An arginine near the N-terminus is the most distinctive residue of this site on an acyltransferase from Chloroflexota, and the antibody Fv surrounds it with aromatic side chains. All structures and binding changes described here are computed predictions, with no measurement behind them.

Target sequence: MARTPVYMPKFGMTMTEALIVEWHFKPGDQISAGDVLVTIETEKVNEDLEASVSGTLVELLYPADEEVPVGEIIAYIDAA

Starting Fv: VH: QVQLQESGPGLVKPSETLSLTCTVSGFSVSDYLWHWVRQAPGKGLEWLGVILGPDNTIYNTPFTSRLTISVDTSKNQFSLKLSSVTAADTAVYYCARQGKGAIAHWGQGTLVTVSS VL: EIVLTQSPDFQSVTPKEKVTITCRASQSVDSLLHWYQQKPDQSPKLLIKHASSLESGIPSRFSGSGSGTDFTLTINSLEAEDAATYYCQQSYKWPYTFGQGTKLEIK

Here is the predicted structure of the unmutated complex.
Amino acid sequence: MARTPVYMPKFGMTMTEALIVEWHFKPGDQISAGDVLVTIETEKVNEDLEASVSGTLVELLYPADEEVPVGEIIAYIDAA
Amino acid sequence: QVQLQESGPGLVKPSETLSLTCTVSGFSVSDYLWHWVRQAPGKGLEWLGVILGPDNTIYNTPFTSRLTISVDTSKNQFSLKLSSVTAADTAVYYCARQGKGAIAHWGQGTLVTVSS
Amino acid sequence: EIVLTQSPDFQSVTPKEKVTITCRASQSVDSLLHWYQQKPDQSPKLLIKHASSLESGIPSRFSGSGSGTDFTLTINSLEAEDAATYYCQQSYKWPYTFGQGTKLEIK
Repeated sequence: MARTPVYMPKFGMTMTEALIVEWHFKPGDQISAGDVLVTIETEKVNEDLEASVSGTLVELLYPADEEVPVGEIIAYIDAA
Repeated sequence: QVQLQESGPGLVKPSETLSLTCTVSGFSVSDYLWHWVRQAPGKGLEWLGVILGPDNTIYNTPFTSRLTISVDTSKNQFSLKLSSVTAADTAVYYCARQGKGAIAHWGQGTLVTVSS
Repeated sequence: EIVLTQSPDFQSVTPKEKVTITCRASQSVDSLLHWYQQKPDQSPKLLIKHASSLESGIPSRFSGSGSGTDFTLTINSLEAEDAATYYCQQSYKWPYTFGQGTKLEIK
């Protein structure tokens, strides 16, 4: 299966980065499409980012409490 | 700050099992992913396999029947066993850690020679 | 298995010159392509991750570009310490694979 990157999304027009508040899964976990993968904070608003594919979570590239630029890869899922 | 150190016998007889240990400092060995890569003298890099969870290993196709990668959390180590070795298994063996999608941290490498 | 083919296998280069090394994948690897430098008797060292992202501590004369199947590592103004073997590596699919390597020597 091909490795599917998860990107830091852009929720607002002026957003350049976001804080990772909490990961809800760990490497090795099975993910279903629609699961809330991570909660991020954008300009003082928390947003939940859902997984777009089902599969195995392979890697978290950034820990919680870290600011990450929009467009960076933040996780990898090997799609089922 | 992360340091990886390979250890094990430098000489292994044909048909025996090559056994190496990677001692990890600066990180818990439970913070996956951990790789083994080798390089035959004068040759390129060959990816052997990875452990990405306690019971979750992936091996390169030629090694699926001979290779075991495992973790010892009490010693903060991970290891490689390669059975039924031949002269073709003579190489420098590297342990390594994946970070941010790439294999960012490498041990110094240890030469293992397979010879009678 | 995804085969990575580098060009050239060997290049003798002049200091201060621009050097270009290519890596071609047998199928798309998106941007999941990384570059490593290996000096004699040393471990590989990560230079570039995800095709174009420079690893911390790596001199800015190194850059990477490409996506899909065609990738390039560029050394903008070669220095003597850049004499080494360079490898591309894909992380798009298991098993991970490396290119065969490109050896750079100083004229």

Numbering is sequential along each chain; binder residues are marked VH or VL. The arginine, target R3, lies against VL L32, W94 and Y96. VH concentrates on target E59, which hydrogen-bonds with CDR-H3.

## VH G101P

The first candidate puts proline at VH G101, a CDR-H3 residue whose backbone hydrogen-bonds to target E59. The predicted effect is negative. No reliable pose emerges, but proline lacks an amide hydrogen and restricts the backbone, either of which could disturb that bond.

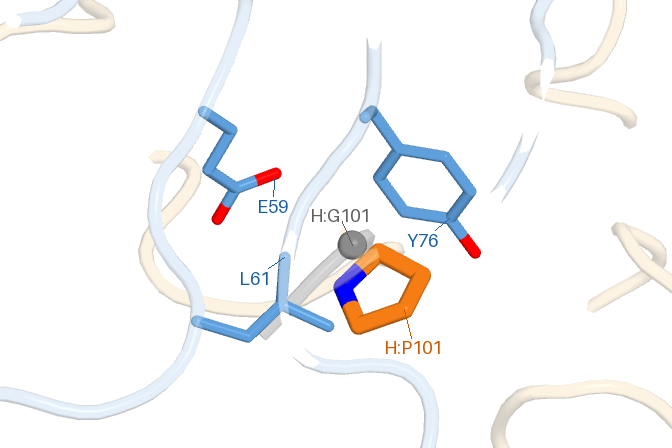
VH G101P laid onto the parent's pose, with the old residue gray, the new one orange and target E59, L61 and Y76 blue. In every panel, a dashed line is a polar contact in that particular model; the discussion ignores those that don't recur across predictions.

## VH G101K

Lysine replaces the same glycine, again at the backbone link to target E59. The swap is predicted to be deleterious, and its binding geometry is uncertain. Since lysine keeps the amide hydrogen, the two results together suggest a need for glycine's small size or conformational freedom.

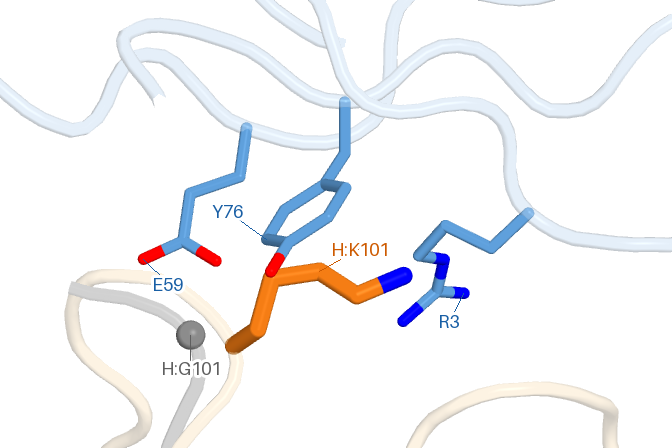
VH G101K laid onto the parent's pose, with target R3, E59 and Y76.

## VH Q98A

VH Q98, which hydrogen-bonds to target E59 and rests against it, becomes alanine. Here the predicted effect is negative. The complex cannot be placed with confidence, though a methyl group presumably offers neither glutamine's reach nor its polar end.

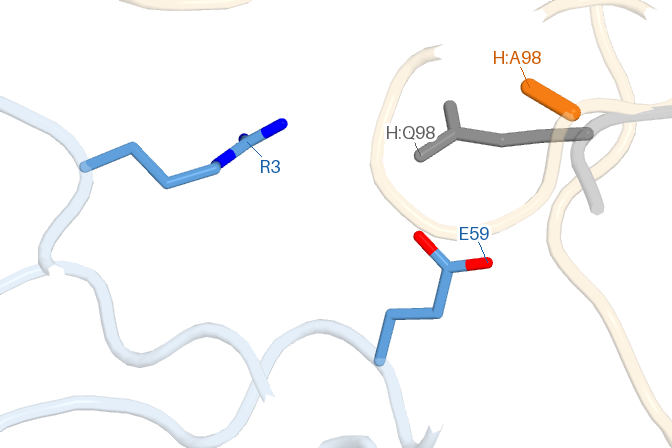
VH Q98A overlaid on the parent's pose, beside target R3 and E59.

## VL S91D

In CDR-L3, VL S91 bonds through its backbone to target R3. Swapping it for aspartate is predicted to be deleterious. An acid near an arginine sounds attractive, but the cost of desolvating it may exceed any gain; there is no dependable pose to check this against.

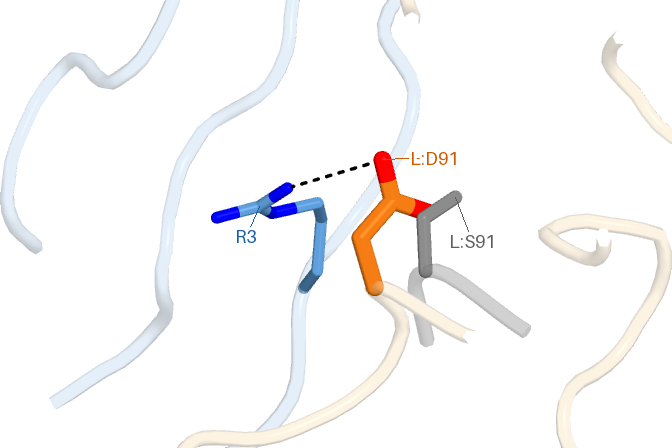
VL S91D beside target R3.

## VL Y96W

This candidate has tryptophan for VL Y96, which both packs against target R3 and hydrogen-bonds to it. The predicted effect is negative, with the new contacts unresolved. Tryptophan is bulkier and lacks the hydroxyl, so aromatic character alone seems insufficient.

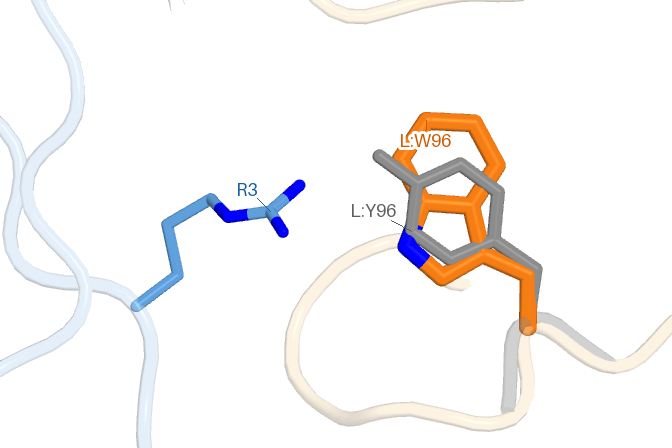
VL Y96W laid onto the parent's pose, with target R3.

## VH L33V

VH L33 in CDR-H1 sits against target V58 and E59. Valine in its place is predicted to be deleterious. The pose is uncertain, but the shorter side chain may fall short of the target's strand.

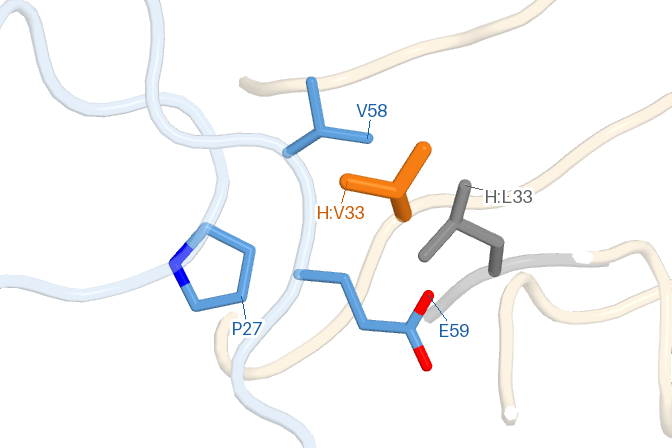
VH L33V with target P27, V58 and E59.

## VL W94Q

Glutamine replaces VL W94, which lies against target R3 and hydrogen-bonds to target D78. The swap has a negative predicted effect and gives no trustworthy pose. Glutamine can still donate a hydrogen bond, but probably cannot replace the broad indole face beside the arginine.

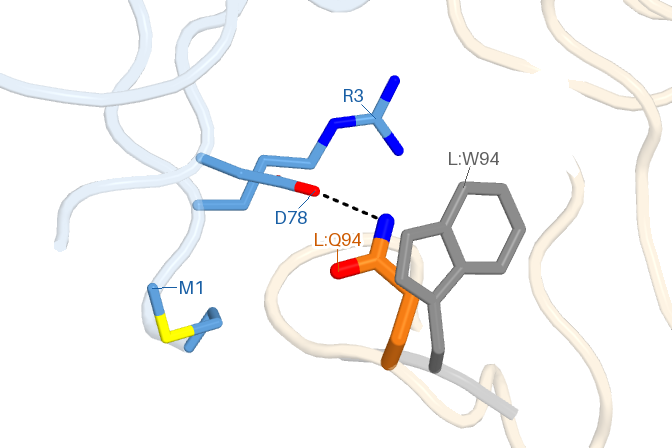
VL W94Q with target M1, R3 and D78.

## VH K100L

VH K100, whose main chain bonds to target E59, becomes leucine. This is predicted to be deleterious, so the starting design remains the parent. The new contacts are unknown, and the old one offers no explanation, since leucine could make the same backbone bond.

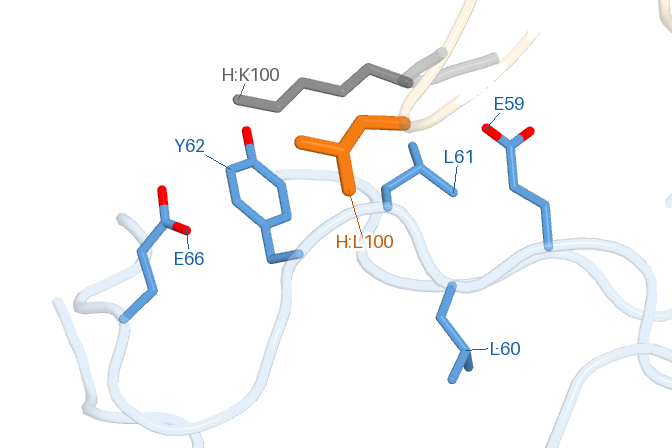
VH K100L overlaid on the parent's pose, with target E59, L60, L61, Y62 and E66.

## VL S91T

Back at VL S91, with its backbone bond to target R3, the swap is to threonine. The predicted effect is strongly positive, and this candidate becomes the parent. VL T91 makes the same bond, so the contacts do not explain the gain. Perhaps the branched side chain steadies the loop or fills a small gap, without the charge that aspartate brings.

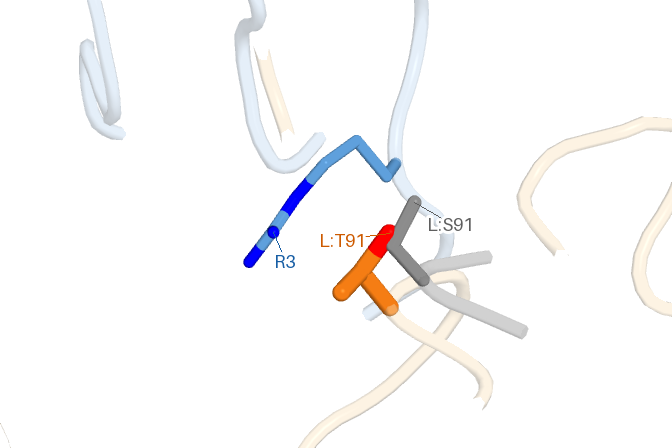
VL S91T beside target R3.

## VH N56V

Valine replaces VH N56, a CDR-H2 residue that only grazes target G28 and T56. The swap is predicted to be beneficial and is carried forward. VH V56 now packs against target G28. Glycine leaves its backbone exposed, and a compact nonpolar group may cover that surface better than an amide that prefers water.

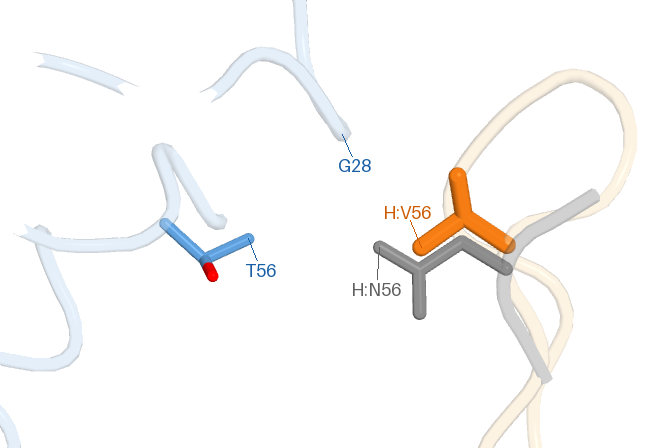
VH N56V with target G28 and T56.

## VH G99K

VH G99, in marginal contact with target E59, becomes lysine. The predicted effect is large and negative. The lysine likewise only brushes the glutamate, and no salt bridge appears. It probably crowds or strains CDR-H3 while adding nothing at the interface.

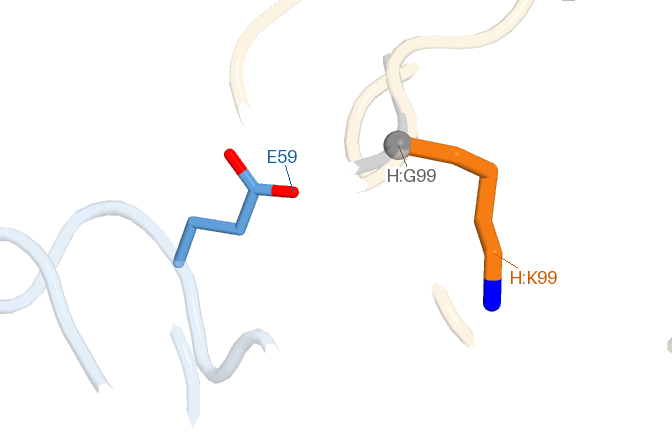
VH G99K beside target E59.

## VL H50I

In CDR-L2, VL H50 hydrogen-bonds to target Y76. Exchanging it for isoleucine is predicted to be deleterious. The bond disappears, leaving only glancing contact with target I73 and Y76, which is likely too little to compensate.

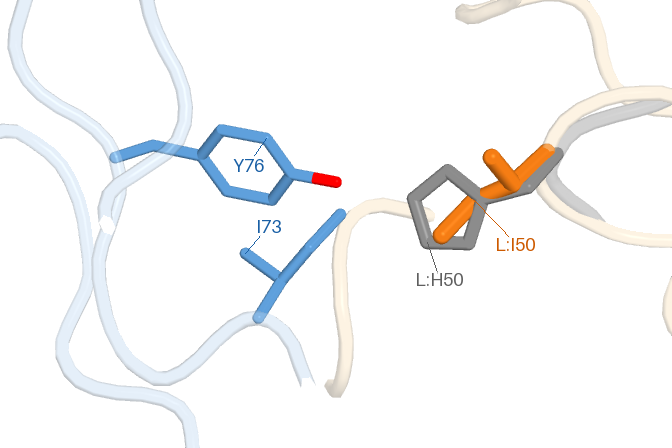
VL H50I with target I73 and Y76.

## VH Q98H

Histidine now stands in for VH Q98, the packing and hydrogen-bonding partner of target E59. This swap is predicted to be strongly deleterious, and no convincing pose results. With alanine also disfavored, the position appears to need glutamine's particular combination of length, flexibility and amide geometry.

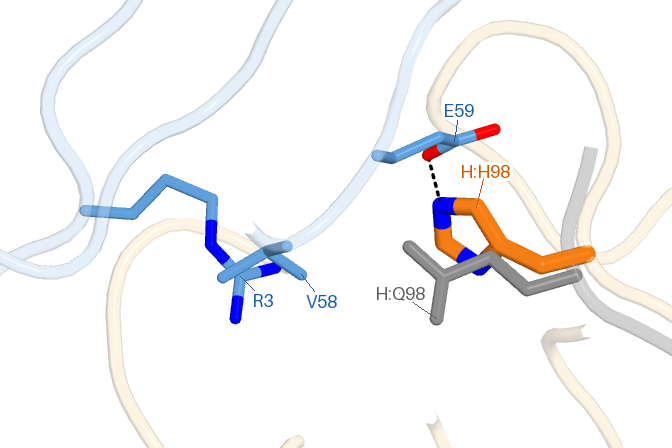
VH Q98H with target R3, V58 and E59.

## VH K100H

In the current parent, VH K100 lies along target L61 and Y62 as well as bonding through its backbone to target E59. With histidine there, the predicted effect is negative. VH H100 keeps the E59 bond and the L61 packing, and even adds a hydrogen bond to the L61 backbone, but it no longer packs against Y62. That loss seems to outweigh the added bond.

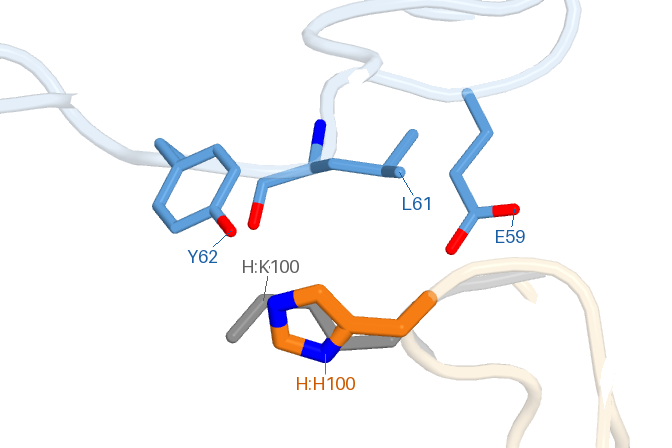
VH K100H with target E59, L61 and Y62.

## VH G53N

VH G53 in CDR-H2 scarcely reaches target P27, and this candidate makes it asparagine. The predicted effect is positive, and the swap joins the parent. VH N53 hydrogen-bonds to the backbone of target P27, while neighboring VH L52 gains packing on the same proline. The new bond plausibly settles CDR-H2 against this target loop.

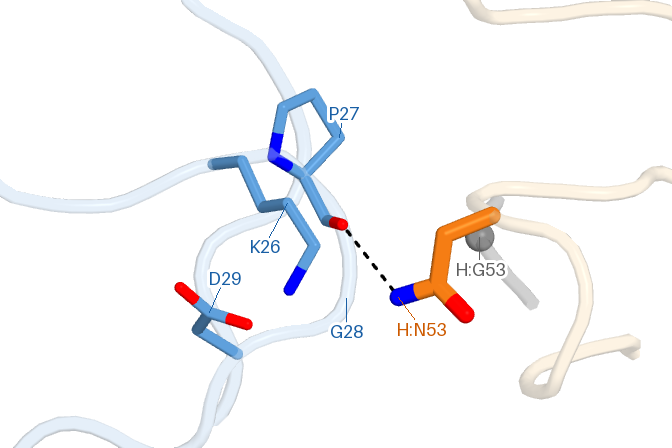
VH G53N with target K26, P27, G28 and D29.

## VH K100L in the current parent

Leucine again replaces VH K100, this time in a parent where the lysine rests on target L61 and Y62 alongside its backbone bond to target E59. The swap is predicted to be strongly deleterious. Leucine retains the E59 bond and L61 packing but, like histidine, gives up Y62. Lysine's reach toward that ring, and possibly its charge near an acidic surface, may be what both replacements lack.

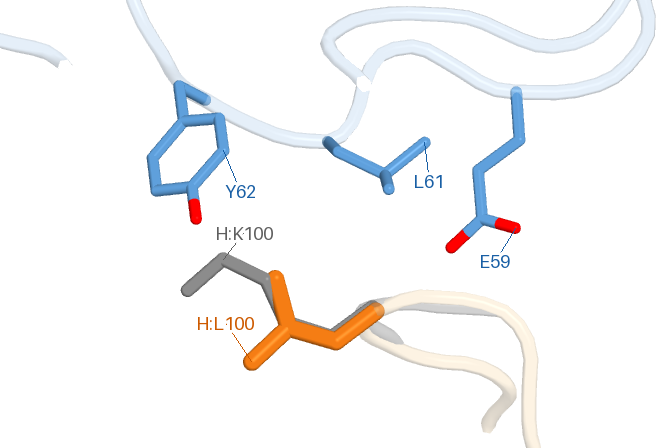
VH K100L with target E59, L61 and Y62.

## The resulting design

The best design of the series carries VL S91T, VH N56V and VH G53N. Its modelled interface is confident, and the combined predicted effect relative to the start is strongly positive.

Final Fv: VH: QVQLQESGPGLVKPSETLSLTCTVSGFSVSDYLWHWVRQAPGKGLEWLGVILNPDVTIYNTPFTSRLTISVDTSKNQFSLKLSSVTAADTAVYYCARQGKGAIAHWGQGTLVTVSS VL: EIVLTQSPDFQSVTPKEKVTITCRASQSVDSLLHWYQQKPDQSPKLLIKHASSLESGIPSRFSGSGSGTDFTLTINSLEAEDAATYYCQQTYKWPYTFGQGTKLEIK

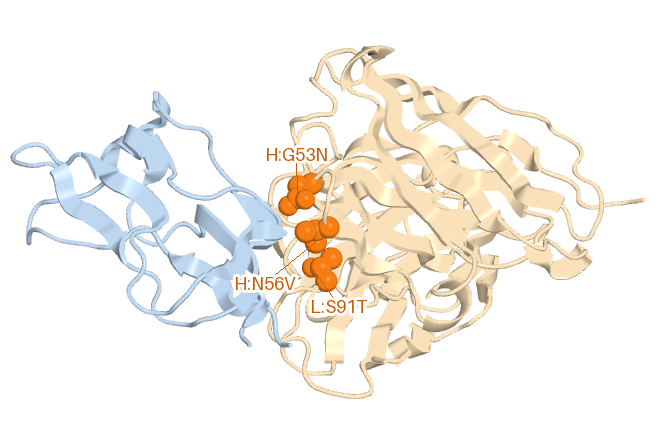
The whole final complex, with the target pale blue, the binder pale orange and the side chains that differ from the start as orange spheres.

## What this target wants

The predictions favor a binder that holds target R3 with VL and target E59 with VH. Around the arginine, they prefer aromatics that also hydrogen-bond: tryptophan at VL 94, reaching target D78, and tyrosine at VL 96. The backbones of VL 91 and 92 complete that grip, with threonine much preferred to serine at 91. Nearby, target Y76 is better served by a polar partner, histidine at VL 50, than by isoleucine.

Around the glutamate, the favored arrangement is glutamine at VH 98, glycines at VH 99 and 101, leucine at VH 33, and lysine at VH 100 extending over target L61 and Y62. At target P27 and G28, the predictions reward a hydrogen-bonding asparagine at VH 53 and a compact, nonpolar valine at VH 56.

They argue against replacing those CDR-H3 glycines with large or rigid residues, shortening side chains that already reach the target, and adding a charge merely because its opposite lies close by.